The surface of gammaproteobacterial acylphosphatase covered by this antibody Fv runs along a helix, through a loop and onto a strand. It mixes small hydrophobic patches with charged side chains and exposed backbone.

Target sequence: MAKICISAFVAGKVQGVWFRKSTMDEALSYGLTGWVRNLSDGRVQVMLCGESNAVRQVEAWLQIGPALANVAQVISESLPYDESFNGFVMRGDEREC

Starting binder: VH: QVQLVQSGAEVKKPGSSVKVSCKASGYTFTDYFISWVRQAPGQGLEYLGIILPLHVRANYNEKFKGRVTITADKSTSTAYMELSSLRSEDTAVYYCARSSPFPRDEENFMDVWGQGTMVTVSS VL: DVVMTQSPLSLPVTLGQPASISCRSSQSVQFNPDNIYLYWFQQRPGQSPRRLIYEASKRASGVPDRFSGSGSGTDFTLKISRVEAEDVGVYYCMQSFGLPYTFGQGTKLEIK

Co-folded model of the target and the binder:
């Protein structure tokens, strides 16, 4: 299985609804590395790295999100695999400066 | 061969509920979205929602949120759509269709459709 | 919601003549030149919809080359170079760029 990364931006009612925590839980359950953070424009940004099938499953889940979310759009790009990430973490959002 | 087979036609009274099934075969059920779309007689197509069966979680068209429930049973490879508080305007053919869940995989989007289930709401 | 508007809504055509159907979206359904989330479906009388075109211009497997799609951004066109009797039905454009997915109103193609 090839390893890949994707960078994704998720728009909609996606902040304040446990989106980052739920994304981390999904990514870890698939053995992925990377991170998730809130953006100041109201979107969530996700970096997903690992086996291509596992990355694709979490990418698919982003269109659903947790129960309180209302996802309106997911835009993603394929990136070369980046082995530098350890585990999957929630990054501090821009609101915490 | 990839196939979606839906449950049979239903006649319902206003205010009741209907649950339509969509049984998948010929592929790995948990790898694809199942989308639900309806078509009132002589009218166009209208999207209801999607489910990723692996997670048994759905995203709904807000127009139907609160009335539509989309579920899946992985053990039988079957998706379900339940519409409550039925009105005469809900008379339609209800379709399921599968899609690759990956936004960039447009080639495999809504590539297989069920045969449709007619739901008639009349008093 | 992204509104998809088709024209014409009714399209009578003489056999062997070309047909053209327009679809306009209320906002761009294109992320970049390589990612256009626009589809065309055909629904023959009494049948389920069948996908004809994906990515605005790419024919699905088994679709005759007399069908072609074009356009970008918000303006898209489906063309049939030579209409055949089997092409009778309703044609829908559809976008998957945003949720909810939305369809055009449909264009009913009939033989004169």
């Amino acid at each position: 299985m090839a390893k890949i990364c994707i960078s994704a931006f998720v728009a909609g009612k996606v902040q304040g609804v446990w989106f980052r925590k739920s994304t981390m839980d999904e990514a870890l359950s698939y053995g992925l590395t990377g991170w998730v953070r809130n953006l100041s424009d109201g979107r969530v940004q996700v970096m997903l790295c690992g086996e291509s099938n596992a990355v694709r499953q979490v990418e698919a889940w982003l269109q659903i999100g947790p129960a309180l979310a209302n996802v309106a759009q997911v835009i993603s790009e394929s990136l070369p695999y980046d082995e530098s990430f350890n585990g999957f973490v929630m990054r501090g959002d821009e609101r915490e400066c | 061969q990839v196939q979606l087979v839906q449950s049979g036609a239903e006649v319902k009274k206003p205010g009741s509920s209907v649950k339509v099934s969509c049984k998948a075969s010929g592929y790995t059920f948990t790898d694809y979205f199942i989308s639900w779309v309806r078509q009132a007689p002589g009218q166009g197509l209208e999207y209801l929602g999607i489910i990723l069966p692996l997670h048994v979680r759905a995203n709904y068209n807000e127009k139907f949120k609160g009335r539509v429930t989309i579920t899946a049973d992985k053990s039988t490879s079957t998706a379900y759509m339940e519409l409550s508080s039925l009105r005469s305007e809900d008379t339609a053919v209800y379709y399921c269709a599968r899609s690759s869940p990956f936004p960039r995989d447009e080639e495999n989007f809504m590539d297989v459709w069920g045969q449709g289930t007619m739901v008639t709401v009349s008093s | 919601d992204v509104v998809m508007t088709q024209s014409p809504l009714s399209l009578p055509v003489t056999l062997g003549q070309p047909a053209s159907i327009s679809c306009r979206s209320s906002q761009s359904v294109q992320f970049n030149p390589d990612n256009i989330y626009l589809y065309w479906f055909q629904q023959r009388p009494g049948q389920s919809p069948r996908r004809l075109i994906y990515e605005a211009s790419k024919r699905a497997s088994g679709v005759p080359d007399r069908f072609s799609g074009s356009g970008s951004g918000t303006d898209f066109t489906l063309k049939i170079s030579r209409v055949e009797a089997e092409d009778v039905g309703v044609y829908y454009c559809m976008q998957s760029f945003g949720l909810p997915y939305t369809f055009g109103q449909g264009t009913k193609l009939e033989i004169k």

All structures and outcomes described here are computed rather than measured. Numbering is sequential along each chain; binder residues are marked heavy-chain or light-chain, and unmarked residues belong to the target. Each step mutates the reference, meaning the best design so far, and only improvements are carried forward.

The first step changes heavy-chain F to Q at position 102 and R to Y at position 104. The phenylalanine rests against R56 and A60, and the arginine forms a salt bridge with E59. Predicted binding worsens greatly. The variant cannot be placed reliably on the target, so no contacts are available to explain the loss.

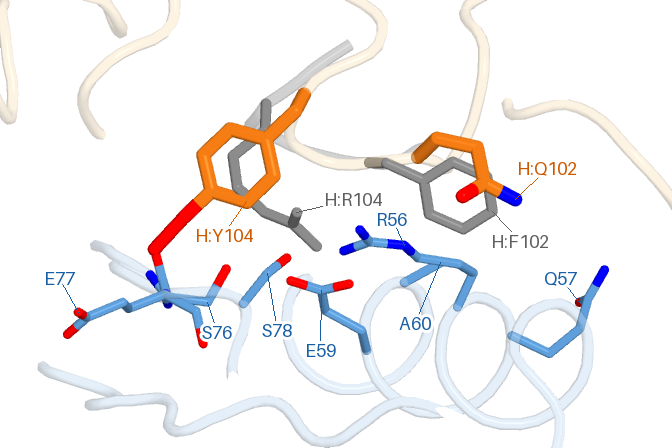
Heavy-chain F102Q and R104Y near target R56, E59 and A60, with old side chains gray, new ones orange and target residues blue. Only one of the repeated predictions is pictured each time, with dashes for its possible hydrogen bonds; the discussion ignores those that don't recur across predictions.

Heavy-chain N to I at position 59 replaces an amide that hydrogen-bonds to the backbone of Q63 and V71. The mutation is predicted to impair binding severely. No dependable pose emerges, but isoleucine's side chain cannot form these bonds, which plausibly matters.

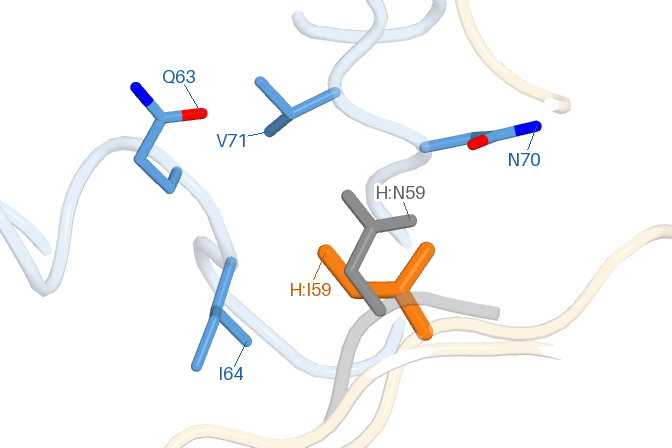
Heavy-chain N59I near target Q63, N70 and V71.

Light-chain L to R at position 99 alters a residue that lies against A72 and pairs with it backbone to backbone. With arginine in place, modelled binding is far stronger, and this variant becomes the reference. The A72 contacts persist, while the side chain adds hydrogen bonds to the backbone of Q63 and V71. Several heavy-chain contacts also shift, but the likely advantage is a long guanidinium-tipped side chain able to bridge two carbonyls.

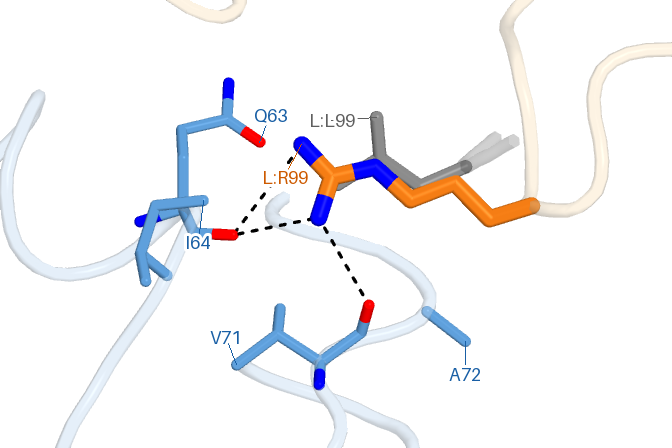
Light-chain L99R near target Q63, V71 and A72.

The next step combines heavy-chain R to Y at position 104 with light-chain R to F at position 99. The former arginine bonds to E59 and S76, the latter to the backbone of Q63, V71 and A72. Predicted binding is sharply down. No trustworthy pose results; lost polar bonds at either site could be responsible.

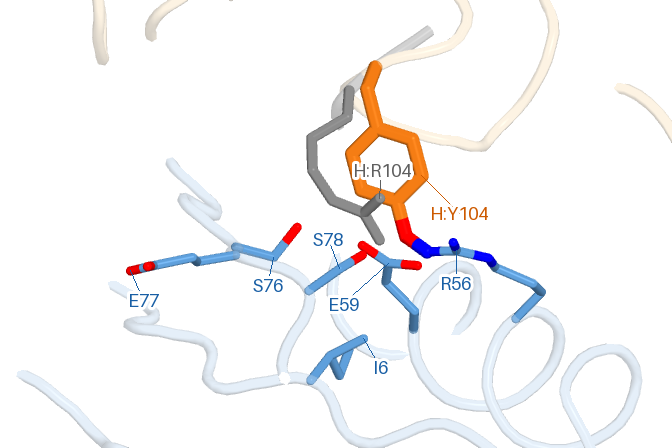
Heavy-chain R104Y near target R56, E59 and S76.

Heavy-chain R to Q at position 57 accompanies R to T at position 104. The first arginine touches I64, P66 and the G65 backbone; the second pairs with E59. Affinity is estimated to be lower than the reference's. Both replacements only graze the target, suggesting insufficient reach, though their effects are not separated.

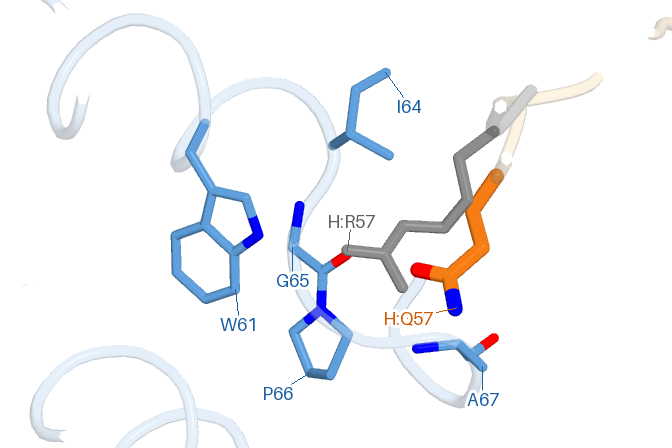
Heavy-chain R57Q near target I64, G65 and P66.

Heavy-chain F to E at position 102 and light-chain F to Y at position 97 alter rings that contact R56 and A60, and Q73 and I75, respectively. Swapped into the reference, they greatly impair computed binding. Glutamate gains a salt bridge to R56 but sits near E59, which loses its bridge to heavy-chain R104; the tyrosine leaves I75. Charge repulsion and lost packing may outweigh the new pairing.

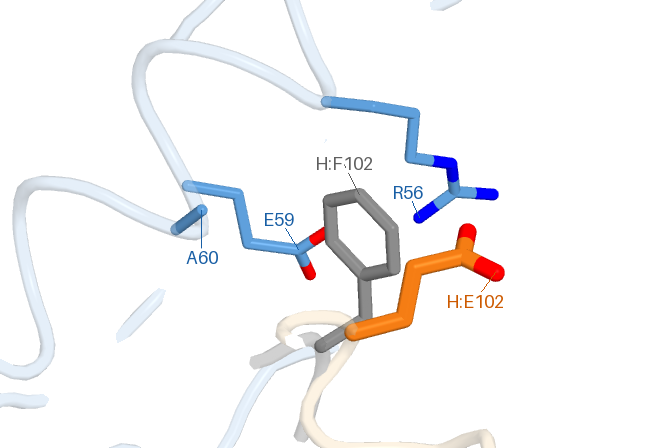
Heavy-chain F102E near target R56, E59 and A60.

Heavy-chain N to T at position 59 comes with R to Y at position 104. The asparagine now bonds to N70 and the V71 backbone, the arginine to E59 and S76. The predicted verdict is much worse binding. Threonine leans on I64 instead, and tyrosine offers E59 only an uncharged hydrogen bond. Weaker polar anchoring at either position is a plausible cause.

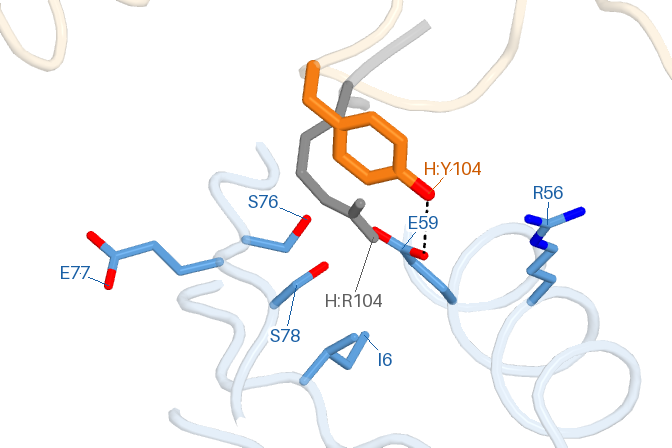
Heavy-chain R104Y near target E59, S76 and E77.

Heavy-chain F to P at position 33 and F to T at position 102 remove one ring from Q63 and I64 and another from R56 and A60. The pair is expected to impair binding. Proline scarcely reaches Q63, while threonine contacts R56 and E59, so thinner coverage of the helix may be the cost.

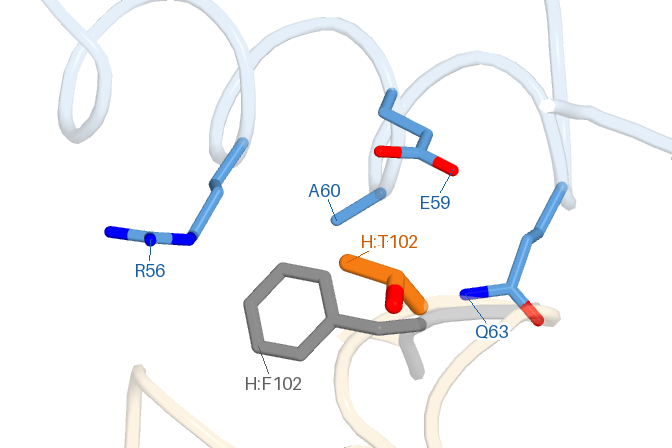
Heavy-chain F102T near target R56, E59 and A60.

Heavy-chain R to M at position 57 joins light-chain F to Y at position 31. The arginine contacts I64, G65 and P66, the phenylalanine I75 and E77. With both in place, predicted binding is about the same as the reference's. Methionine retains I64 and tyrosine retains I75, hinting that these hydrophobic contacts suffice.

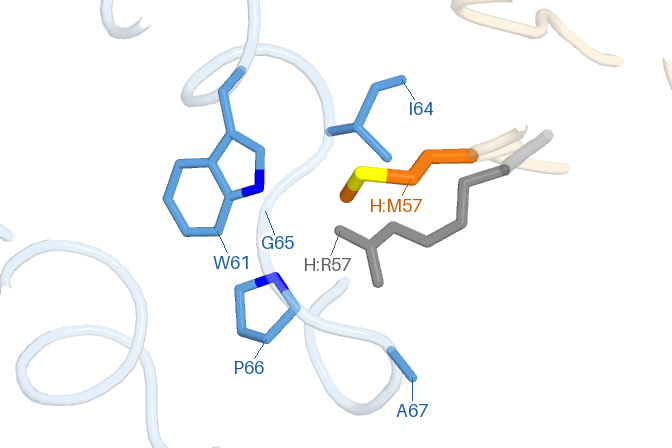
Heavy-chain R57M near target I64, G65 and P66.

Heavy-chain R to Y at position 104 is next paired with light-chain R to K at position 99, replacing the partner of E59 and the link between the Q63 and V71 backbones. Computed binding falls steeply. Tyrosine hydrogen-bonds to E59; lysine keeps A72 and bonds to Q63, but loses the two backbone links. Positive charge alone seems not to reproduce arginine's geometry, although the tyrosine could also account for the loss.

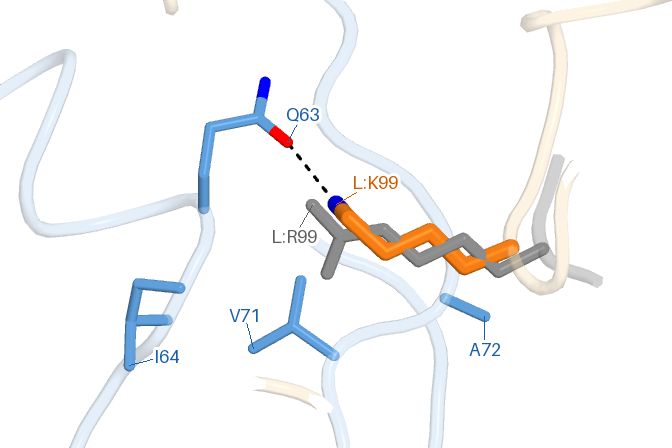
Light-chain R99K near target Q63, V71 and A72.

Light-chain F to Y at position 31 and G to L at position 98 alter a ring lying on I75 and E77 and a glycine that just brushes A72. Estimated affinity is higher, and both mutations enter the reference. Tyrosine adds a hydrogen bond to E77, and leucine settles against Q73. Either may help, by supplying a hydroxyl to the carboxylate or filling space beside the strand.

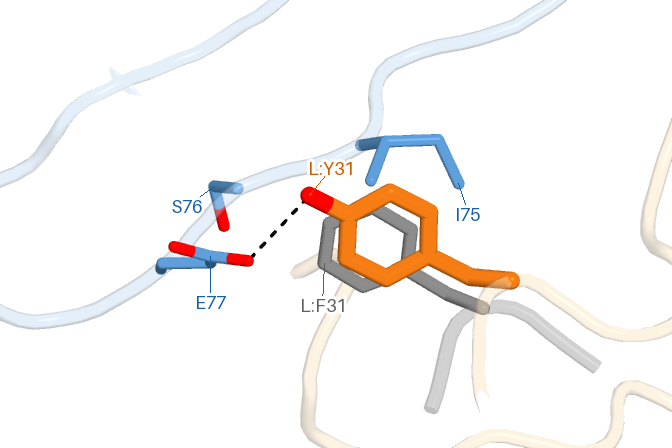
Light-chain F31Y near target I75, S76 and E77.

Heavy-chain R to G at position 57 deletes a side chain that spans I64, P66 and A67 and bonds to the G65 backbone. Introduced into the reference, it leaves modelled binding essentially unaltered. Glycine hardly meets I64, so those contacts appear dispensable. This also makes heavy-chain T104 the likelier cause of the loss when it accompanies heavy-chain Q57.

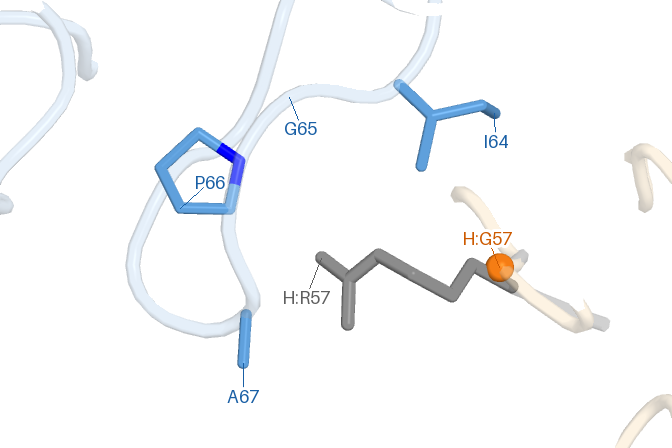
Heavy-chain R57G near target I64, G65, P66 and A67.

Heavy-chain F to L at position 33 and F to Q at position 102 replace the rings on Q63 and I64 and on R56 and A60. Predicted binding improves, and the pair is carried forward. Leucine maintains contact with Q63, while glutamine lies along R56 and hydrogen-bonds to its backbone. A neutral amide may suit this charged neighbourhood, though neither mutation is tested alone.

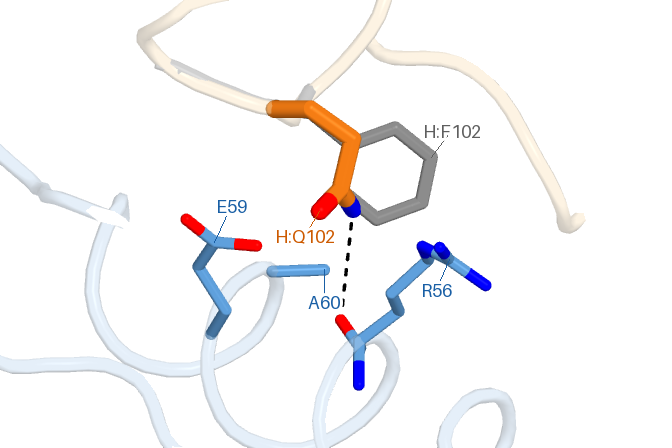
Heavy-chain F102Q near target R56, E59 and A60.

Heavy-chain P to L at position 101 changes a residue that sits on A60 and bonds through its backbone to Q63. Binding is predicted to go down. Both interactions survive, so they do not explain the result. Proline may help hold the loop's shape, and heavy-chain L33 does lose contact with Q63.

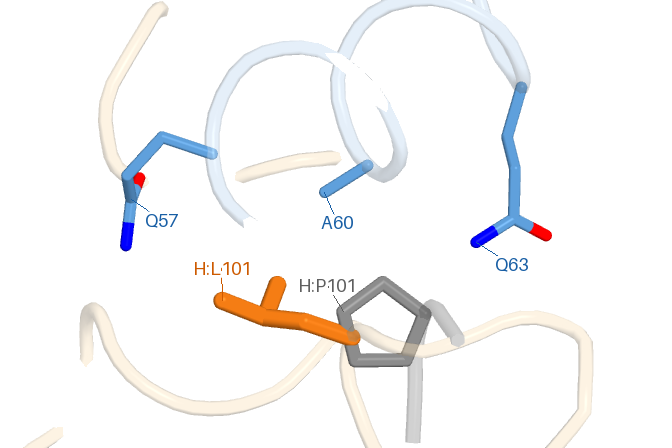
Heavy-chain P101L near target Q57, A60 and Q63.

Heavy-chain H to K at position 55 and R to L at position 57 replace a histidine against W61 and an arginine contacting I64 and G65. Affinity is estimated to be close to the reference's. Lysine trades W61 for a salt bridge with E26, and leucine keeps I64. The new ion pair may merely offset what is lost.

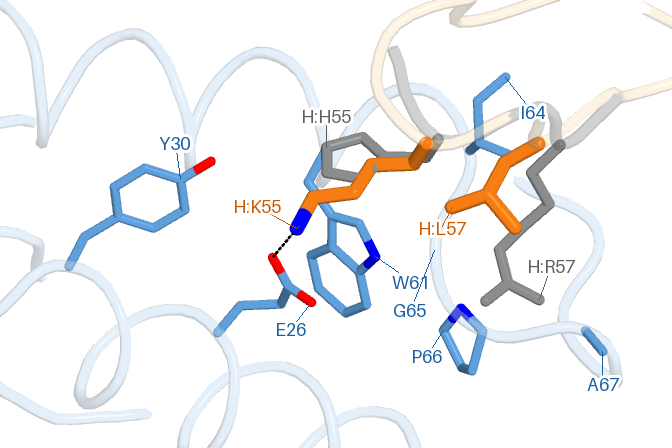
Heavy-chain H55K and R57L near target E26, W61 and I64.

Light-chain Y to L at position 31 and R to Y at position 99 alter the ring on I75 and the arginine bonded to Q63, V71 and A72. Together they strongly impair predicted binding. Leucine still covers I75 and tyrosine holds A72, but the arginine's bonds to Q63 and V71 disappear. Their loss is the likeliest cause, although it is not isolated.

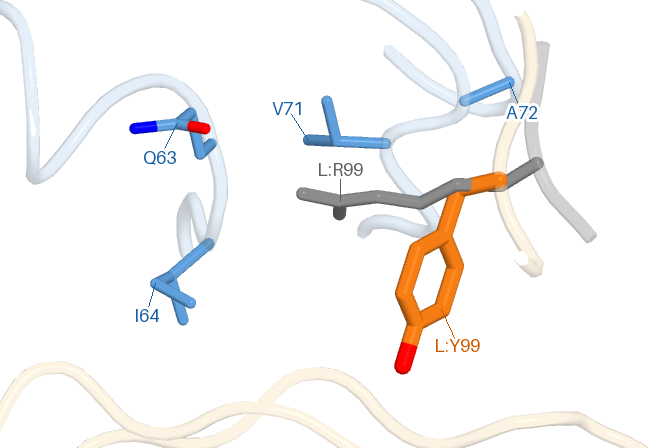
Light-chain R99Y near target Q63, V71 and A72.

Heavy-chain L to E at position 33 replaces a side chain resting against Q63. Modelled binding is far worse. Glutamate makes little contact with Q63, and light-chain R99 loses its bond to V71. The position probably needs nonpolar bulk and accommodates a carboxylate poorly.

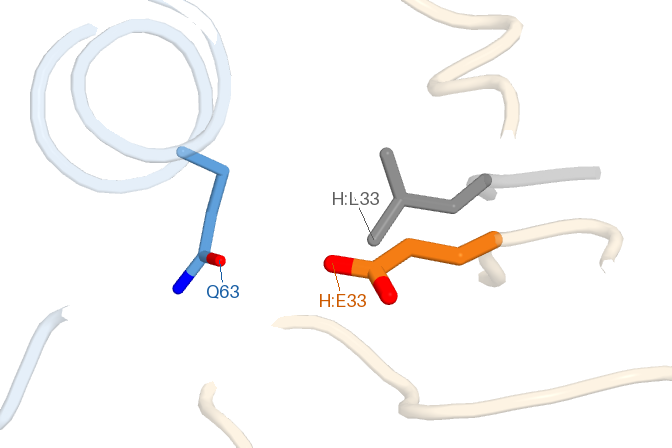
Heavy-chain L33E near target Q63.

The best design overall carries heavy-chain L33 and Q102 with light-chain Y31, L98 and R99. It is predicted to bind far better than the start, and its interface is modelled with confidence.

Final binder: VH: QVQLVQSGAEVKKPGSSVKVSCKASGYTFTDYLISWVRQAPGQGLEYLGIILPLHVRANYNEKFKGRVTITADKSTSTAYMELSSLRSEDTAVYYCARSSPQPRDEENFMDVWGQGTMVTVSS VL: DVVMTQSPLSLPVTLGQPASISCRSSQSVQYNPDNIYLYWFQQRPGQSPRRLIYEASKRASGVPDRFSGSGSGTDFTLKISRVEAEDVGVYYCMQSFLRPYTFGQGTKLEIK

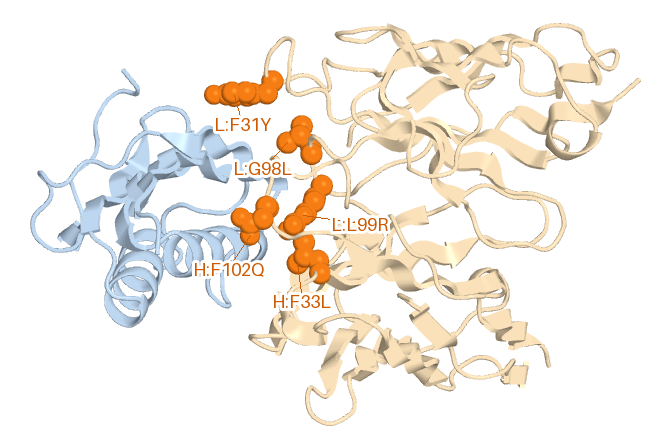
The final complex, with the target pale blue, the binder pale orange and side chains that differ from the start as orange spheres.

The predictions favor a binder that satisfies the target's exposed backbone at Q63, V71 and A72. Single mutations support arginine at light-chain 99 and asparagine at heavy-chain 59, both hydrogen-bond donors. Against the helix, the preference is for proline at heavy-chain 101 and a substantial hydrophobic residue at heavy-chain 33. Paired mutations lend less direct support to glutamine at heavy-chain 102, beside R56, and to light-chain Y31 and L98 over I75 and Q73.

Heavy-chain R104 is best retained, since every variant replacing it fares worse, although it is never changed alone and its E59 salt bridge is absent from the final model. Heavy-chain 57, despite its visible contacts, tolerates even glycine. The predictions disfavor acidic residues at heavy-chain 33 and probably 102, and above all side chains that give up the hydrogen bonds around Q63 and V71.